Interviewer: What surface of the target does this binder cover?

Designer: A helical face of a LOG family protein from Thermoproteota. All the structures and binding effects here are computed, and would need confirming by experiment.

Interviewer: The target sequence is: MIQICFAAYSGEPPRDSVIKTLIVMERLGKLCERFAVIVGGYWGLMKHVVDKALELGLPVVIVTPAEQEHEVFPENAIVIKPGASYRVRSVFMVRSCDTLIALGGESGTIQEIVTAYAEGIPVYILRSGFSSDKVELLTPHIDSRALAEVKVFENPEELAIVVSKEVCKTRAEEREERKVKMG

The starting design, a 70-residue minibinder, is: SMLDKIAAVFEKYDADPEREAAIKRALPRAQETGDAEEFEELAVDFLTETPGVPTEDLDVFWEAIEALKS

Predicted complex (target, then binder):
């Protein structure tokens, strides 16, 4: 099963960001056969990711920081309590994912982008007006090692289409690619 | 028109008539003033509180928001 991390603002999200998030989730849900949703909490913009994912019947995993283990989480979400503070929790979360979608945020979101890149995990950034937009200055590779692709999108639907094509391959397409690579 | 597309979405879902009337007023105000705050607030409230809104109807609201930026 494909595992997609969503890096999202933890505070009260701009209304525009909420609508963009709903579009990303709905489009991915239609275009990807099945994937698990992994987030760092159930508040701010992350709450909208979780709520929409559960509505779509997607598996949801919440990797909570130690500071917020007492929050009330949805009954249908899997809650992992690693006992780590925000920054270390984010490393555990991001390393568990096949790709990272950054919906917008500040230093915590930027940390998650850089962690994904450093782990060789592809990153898809939605331009949002947050400081995470500034990572665009470093694309397609954050440094000279070219460890992973980092792509930036203005249009949430376009982001979802590209992620679905690059990450959510059909079983037939995946078998054909393995044949070519091995052959 | 964009207003017609929005109205069609509200009619499709068993939406509160007061909410529909509010959005029908807010979109033209946003177009005239350039201030989309009221429209965006009503749109988010509707979209987050209404289960099962499909991609094509979400796109109507996104198209409206993008048009207001122009």
């Amino acid at each position: 099963m494909i595992q997609i991390c969503f890096a999202a603002y933890s505070g009260e999200p701009p209304r525009d960001s909420v609508i963009k998030t709903l579009i990303v989730m709905e489009r991915l849900g239609k275009l990807c056969e099945r994937f698990a949703v992994i987030v760092g909490g159930y508040w701010g913009l992350m709450k909208h990711v979780v709520d929409k994912a559960l509505e779509l019947g997607l598996p949801v995993v919440i990797v909570t920081p130690a500071e917020q283990e007492h929050e009330v989480f949805p009954e249908n979400a899997i809650v992992i309590k690693p006992g780590a503070s925000y920054r270390v929790r984010s490393v555990f979360m991001v390393r568990s994912c096949d790709t990272l979608i950054a919906l917008g945020g500040e230093s915590g979101t930027i940390q998650e982008i850089v962690t994904a890149y450093a782990e060789g995990i592809p990153v898809y950034i939605l331009r949002s007006g947050f400081s995470s937009d500034k990572v665009e200055l470093l694309t397609p590779h954050i440094d000279s090692r070219a460890l992973a692709e980092v792509k930036v999108f203005e249009n949430p639907e376009e982001l979802a289409i590209v992620v679905s094509k690059e990450v959510c391959k059909t079983r037939a397409e995946e078998r054909e690619e393995r044949k070519v690579k091995m052959g | 028109s964009m207003l017609d597309k929005i109205a069609a979405v509200f009619e499709k879902y068993d939406a509160d008539p007061e909410r529909e009337a509010a959005i029908k007023r807010a979109l033209p105000r946003a177009q005239e003033t350039g201030d989309a705050e009221e429209f965006e607030e009503l749109a988010v409230d509707f979209l987050t509180e209404t289960p099962g809104v499909p991609t094509e109807d979400l796109d109507v609201f996104w198209e409206a928001i993008e048009a207001l930026k122009s």

Each step mutates the template, the best binder so far. Tell me plainly whether leucine 47 to phenylalanine in helix 3, with aspartate 59 to glutamate in helix 4, helps or harms binding.

Designer: The starting design has no reliable placement, so neither original residue has assignable contacts. The pair harms predicted binding, and the placement stays uncertain.

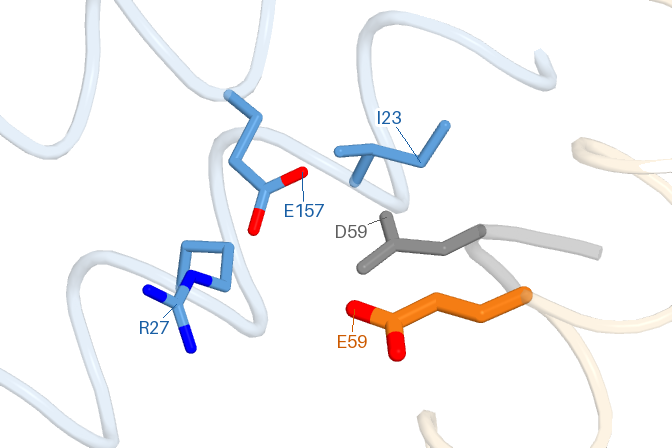
Aspartate 59 to glutamate, with the old side chain gray, the new one orange and target Ile23, Arg27 and Glu157 blue. Each close-up shows one of several predicted models, with close polar atoms joined by dashes; the text follows the consensus of the predictions, so the two can differ.

Interviewer: How does glutamate 41 to tryptophan in helix 3, with leucine 58 to arginine in helix 4, rank against the template?

Designer: Below it in predicted binding. Neither design docks convincingly, so contacts cannot explain why.

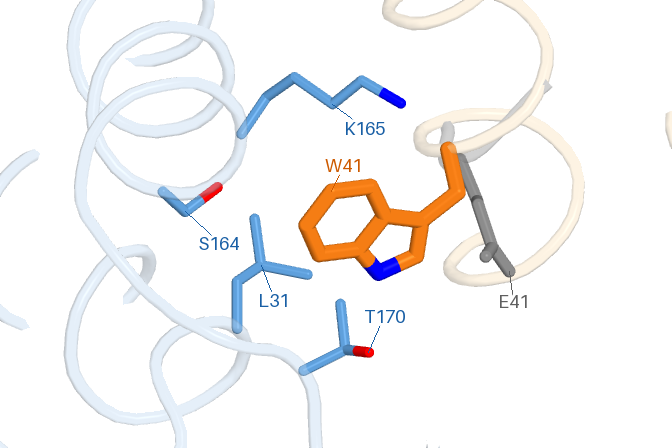
Glutamate 41 to tryptophan, the old binder overlaid on the new pose, with target Leu31, Ser164, Lys165 and Thr170.

Interviewer: Which way does glutamate 41 to tyrosine alone shift affinity?

Designer: Downward, the prediction says, still without a settled binding position.

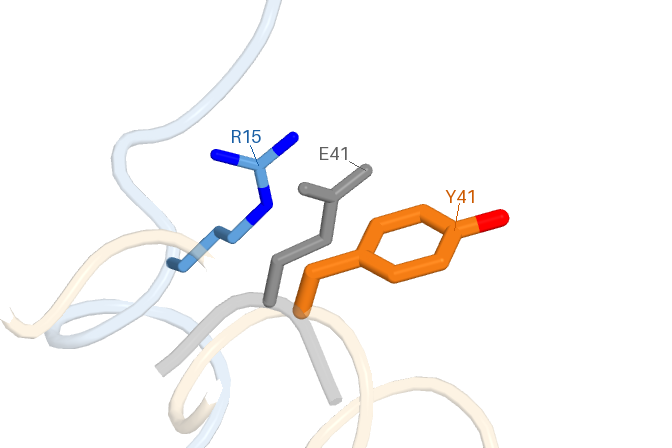
Glutamate 41 to tyrosine, with target Arg15.

Interviewer: Does glutamate 41 to threonine, with alanine 43 to isoleucine in the same helix, weaken or strengthen the grip?

Designer: It weakens the predicted grip. Docking remains unresolved, and the starting design is still the template.

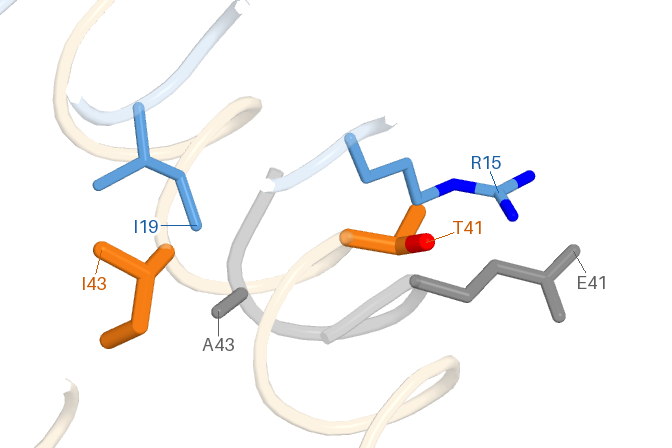
Glutamate 41 to threonine and alanine 43 to isoleucine, with target Arg15 and Ile19.

Interviewer: Does aspartate 59 to isoleucine affect binding?

Designer: It seems to: predicted binding improves greatly, and this becomes the template. The binder now has a defined position, with its Ile59 against target Ile23 and Glu157. A hydrophobic side chain probably suits Ile23, whereas aspartate or glutamate could be repelled by Glu157.

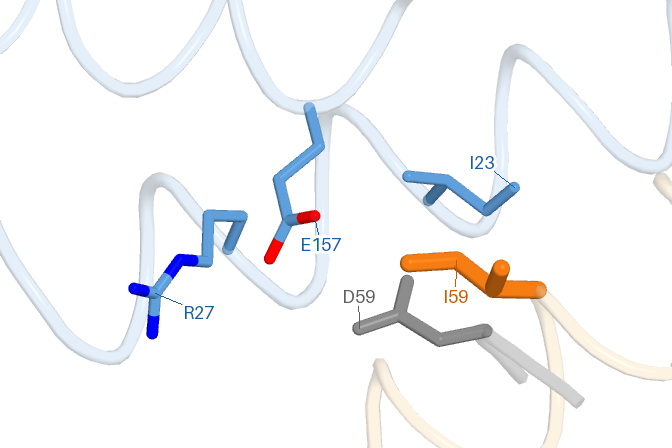
Aspartate 59 to isoleucine, with target Ile23, Arg27 and Glu157.

Interviewer: Now isoleucine 59 to alanine, with tryptophan 62 to tyrosine. That helix 4 tryptophan lies against target Lys20, Ile23, Asn155 and Pro156. Is this the better binder?

Designer: No, it is predicted worse. Binder Ala59 only grazes target Ile23, and the tyrosine keeps just Lys20 and Ile23. Lost packing at either position could be responsible.

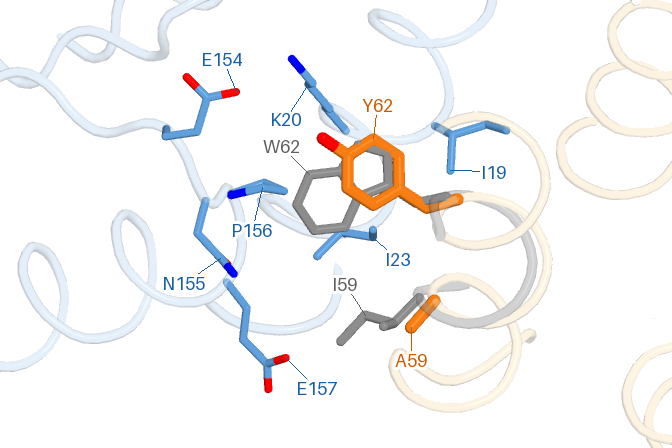
Tryptophan 62 to tyrosine and isoleucine 59 to alanine, with target Lys20, Ile23, Asn155, Pro156 and Glu157.

Interviewer: Binder Glu40 in helix 3 rests on target Arg15, and the binder's loop residue Pro54 brushes target Glu26. Does glutamate 40 to leucine, with proline 54 to glycine, help or harm?

Designer: It harms predicted binding. Both contacts persist, and binder Glu66 moves away from the like-charged target Asp16, so contacts offer little explanation. Glycine may loosen the loop.

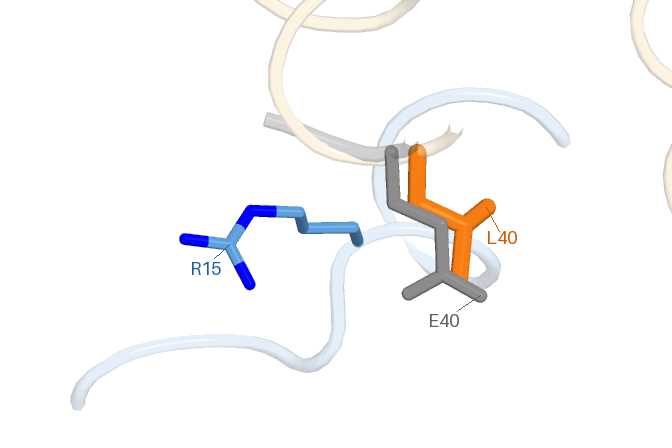
Glutamate 40 to leucine, with target Arg15.

Interviewer: Binder Glu37, also in helix 3, just reaches target Arg15. Where does glutamate 37 to glutamine, with glutamate 40 to alanine, rank?

Designer: Level with the template in predicted binding, so it is not kept. The glutamine has no lasting contact, while the alanine still meets Arg15. Neither acid seems essential.

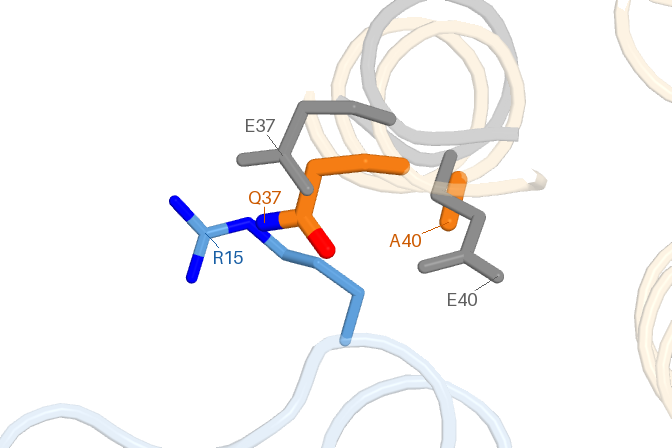
Glutamate 40 to alanine and glutamate 37 to glutamine, with target Arg15.

Interviewer: Binder Leu47 sits against target Ile19, and the backbone of binder Gly52, in the loop, hydrogen-bonds to target Glu55. Which way does affinity move with leucine 47 to isoleucine and glycine 52 to asparagine?

Designer: Downward, as computed. The hydrogen bond survives, the isoleucine adds target Leu22, and binder Trp62 gains target Ile19. These additions don't explain a loss; perhaps the helix or loop accommodates its new residue poorly.

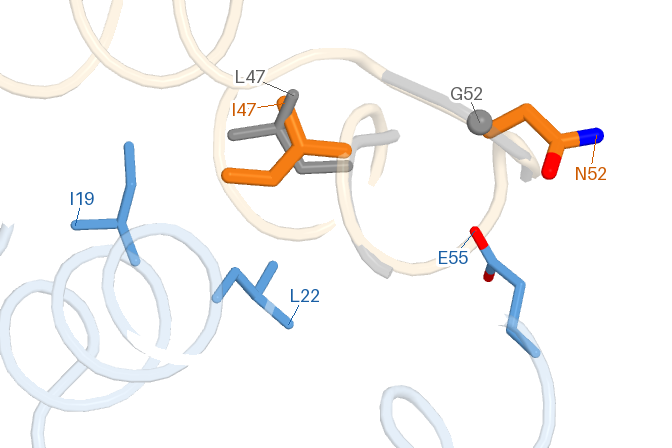
Leucine 47 to isoleucine and glycine 52 to asparagine, with target Ile19, Leu22 and Glu55.

Interviewer: In helix 4, binder Phe61 skims target Ile19, and binder Glu66 lies near the like charge of target Asp16. Does phenylalanine 61 to asparagine, with glutamate 66 to serine, weaken or strengthen the grip?

Designer: It greatly weakens the modelled grip. The asparagine and serine lightly touch those same partners, and binder Trp62 gains target Ile19. Losing the phenylalanine might undermine the binder's own packing, though the two effects cannot be separated.

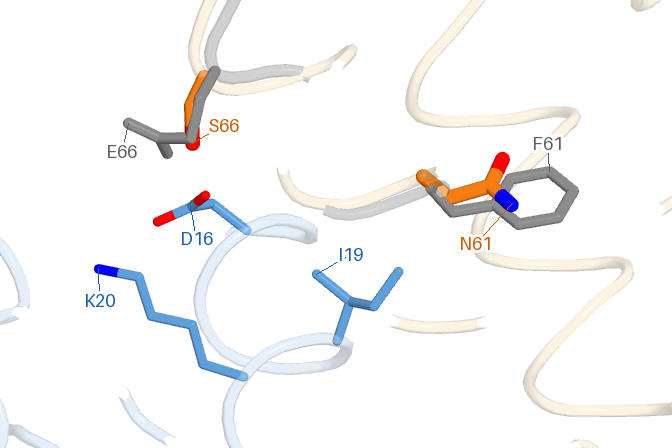
Glutamate 66 to serine and phenylalanine 61 to asparagine, with target Asp16, Ile19 and Lys20.

Interviewer: Binder Leu58 nestles among target Leu22, Ile23 and Glu26. Does leucine 58 to methionine, with glutamate 40 to tryptophan, affect binding?

Designer: It seems to: predicted binding weakens sharply. Both positions keep their partners, and binder Thr55 gains target Ile23 and Glu26, but binder Ile59 loses Ile23. That rearrangement may be the cost.

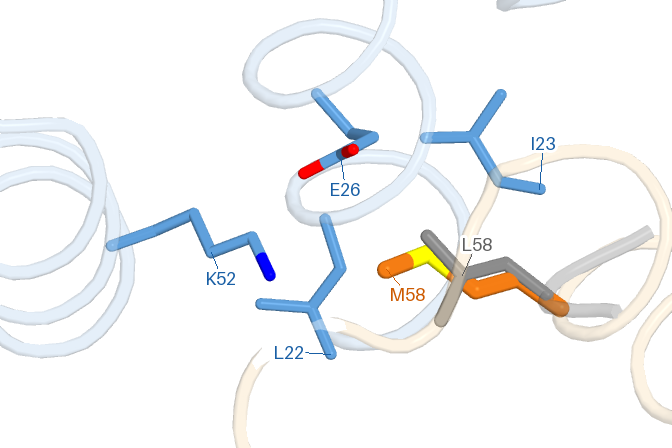
Leucine 58 to methionine, with target Leu22, Ile23, Glu26 and Lys52.

Interviewer: Does leucine 58 to valine alone make a better binder?

Designer: No, it is predicted far worse. Valine reaches only target Ile23, and binder Ile59 loses target Glu157, although binder Trp62 gains target Ile19. Valine is probably too short to fill leucine's space.

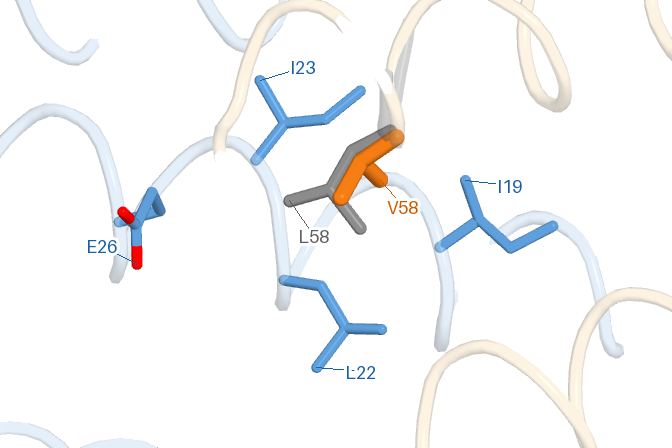
Leucine 58 to valine, with target Ile19, Leu22, Ile23 and Glu26.

Interviewer: In the binder's loop, Val53 makes glancing contact with target Glu26. Does valine 53 to serine help or harm?

Designer: It harms predicted binding severely. Serine grazes target Glu26, Lys52 and Glu55, which hardly explains such a drop. Valine's nonpolar bulk may hold the loop in shape.

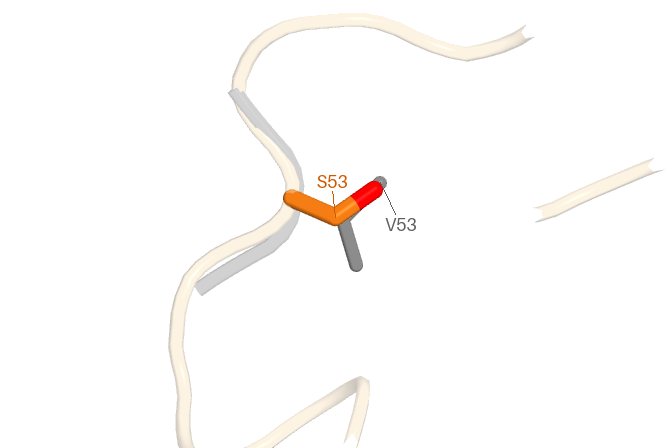
Valine 53 to serine, with no target residue near enough to draw.

Interviewer: How does proline 51 to lysine, with tryptophan 62 to aspartate, rank? The loop proline brushes target Glu55, and the tryptophan covers target Lys20, Ile23, Asn155 and Pro156.

Designer: Above the template in predicted binding, so both mutations carry forward. Binder Lys51 settles against target Glu55. Binder Asp62 keeps target Ile23 and forms a salt bridge with target Lys20, as binder Glu66 now does too. Better charge matching plausibly outweighs the lost ring, but neither mutation can take sole credit.

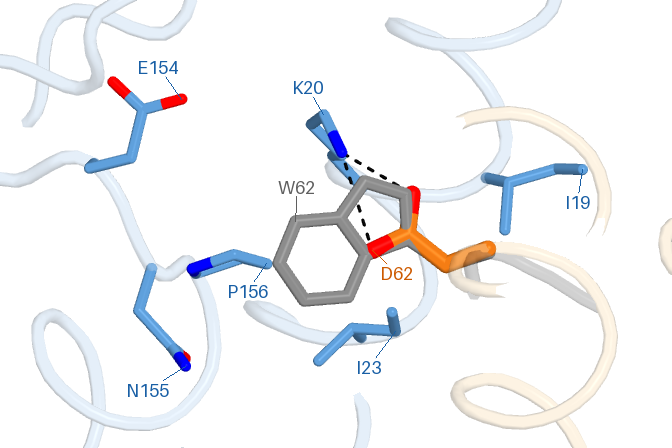
Tryptophan 62 to aspartate, with target Ile19, Lys20, Ile23, Asn155 and Pro156.

Interviewer: Binder Glu41 leans on target Arg15. Which way does glutamate 41 to arginine shift affinity?

Designer: Neither way; predicted affinity is about unchanged, and the template stays. The arginine still meets Arg15, while binder Glu37 gains a salt bridge to it, perhaps offsetting the added positive charge.

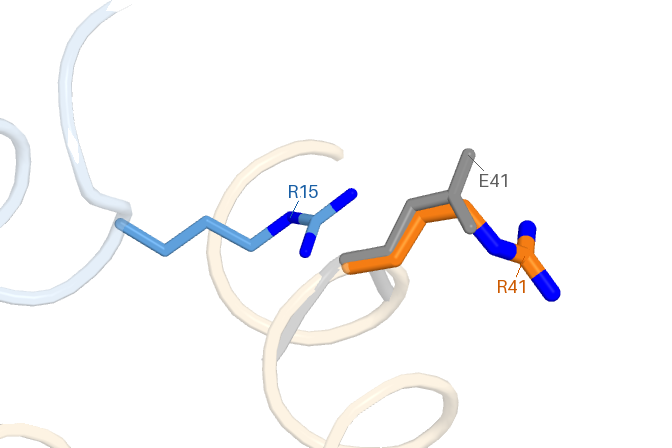
Glutamate 41 to arginine, with target Arg15.

Interviewer: Binder Leu47 still contacts target Ile19, and binder Val53 now skims target Glu26 and Lys52. Does leucine 47 to methionine, with valine 53 to asparagine, weaken or strengthen the grip?

Designer: It weakens the predicted grip a great deal, and the binder shifts position. Methionine keeps Ile19, while asparagine grazes only Glu26. As with serine, a polar residue at 53 may unsettle the loop, though methionine could contribute.

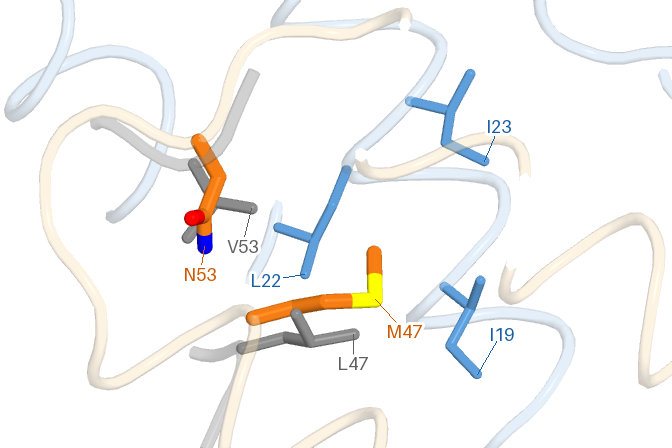
Leucine 47 to methionine and valine 53 to asparagine, with target Ile19, Leu22 and Ile23.

Interviewer: Binder Phe10 in helix 1 has no consistent target contact, and binder Pro54 brushes target Glu26. Does phenylalanine 10 to leucine, with proline 54 to glutamate, affect binding?

Designer: It seems to: predicted binding improves, and both join the template. Their own contacts are unchanged, but binder Glu56 gains a salt bridge with target Arg27. The benefit may be indirect, and could come from either mutation.

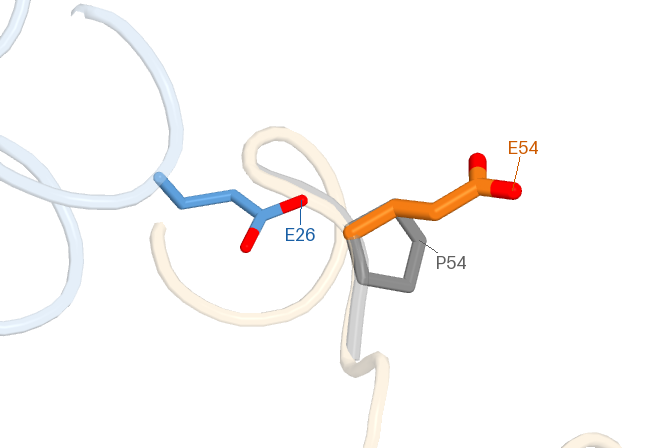
Proline 54 to glutamate, with target Glu26.

Interviewer: Binder Glu40 and Glu41 both rest against target Arg15. Does glutamate 40 to serine, with glutamate 41 to aspartate, give a better binder?

Designer: No, it is predicted comparable, and is not kept. Serine maintains the contact, and binder Asp41 and Glu37 both form salt bridges with Arg15. Competition from water may make those bridges worth little.

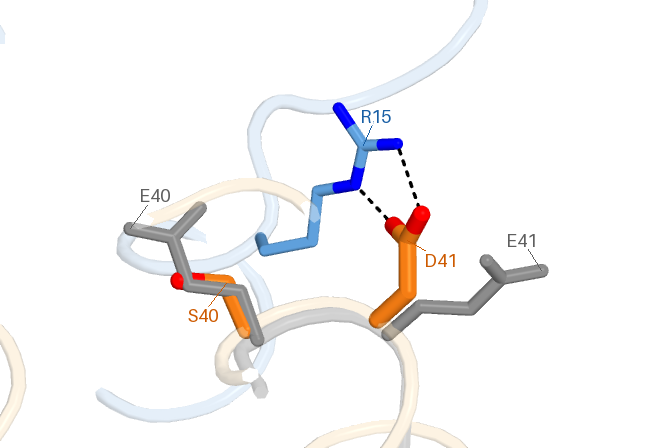
Glutamate 40 to serine and glutamate 41 to aspartate, with target Arg15.

Interviewer: Which design is best overall?

Designer: The one carrying phenylalanine 10 to leucine, proline 51 to lysine, proline 54 to glutamate, aspartate 59 to isoleucine and tryptophan 62 to aspartate. It is predicted to bind far better than the starting design, with a confidently modelled interface.

Its sequence is: SMLDKIAAVLEKYDADPEREAAIKRALPRAQETGDAEEFEELAVDFLTETKGVETEDLIVFDEAIEALKS

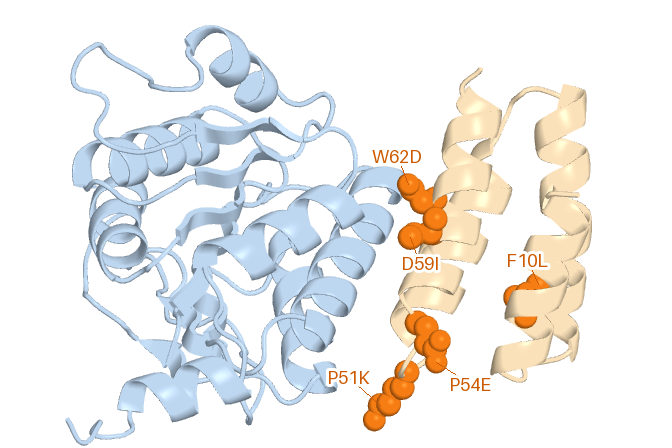
The whole final complex, with the target pale blue, the binder pale orange and side chains that differ from the start as orange spheres.

Interviewer: So what does this target want from a binder?

Designer: The predictions favor a hydrophobic center over target Ile19, Leu22 and Ile23. Isoleucine at binder position 59 has the clearest support, since it alone turns an uncertain placement into a defined one. Leucine suits 58, where it spans target Leu22, Ile23 and Glu26, while binder Val44 and Leu47 cover target Ile19.

Around that center they favor complementary charges: binder Asp62 and Glu66 toward target Lys20, binder Glu56 toward target Arg27, and binder Lys69 toward target Asp16. Binder Lys51 and the backbone of Gly52 meet target Glu55. Extra salt bridges to target Arg15 bring no evident gain.

They disfavor an acid at binder position 59, a shortened side chain at 58 and a polar replacement for Val53. Binder Phe61 may also be worth keeping, although it changes only as part of a pair. Both Val53 and Phe61 hardly reach the target, so light contact is no assurance that a residue is safe to replace.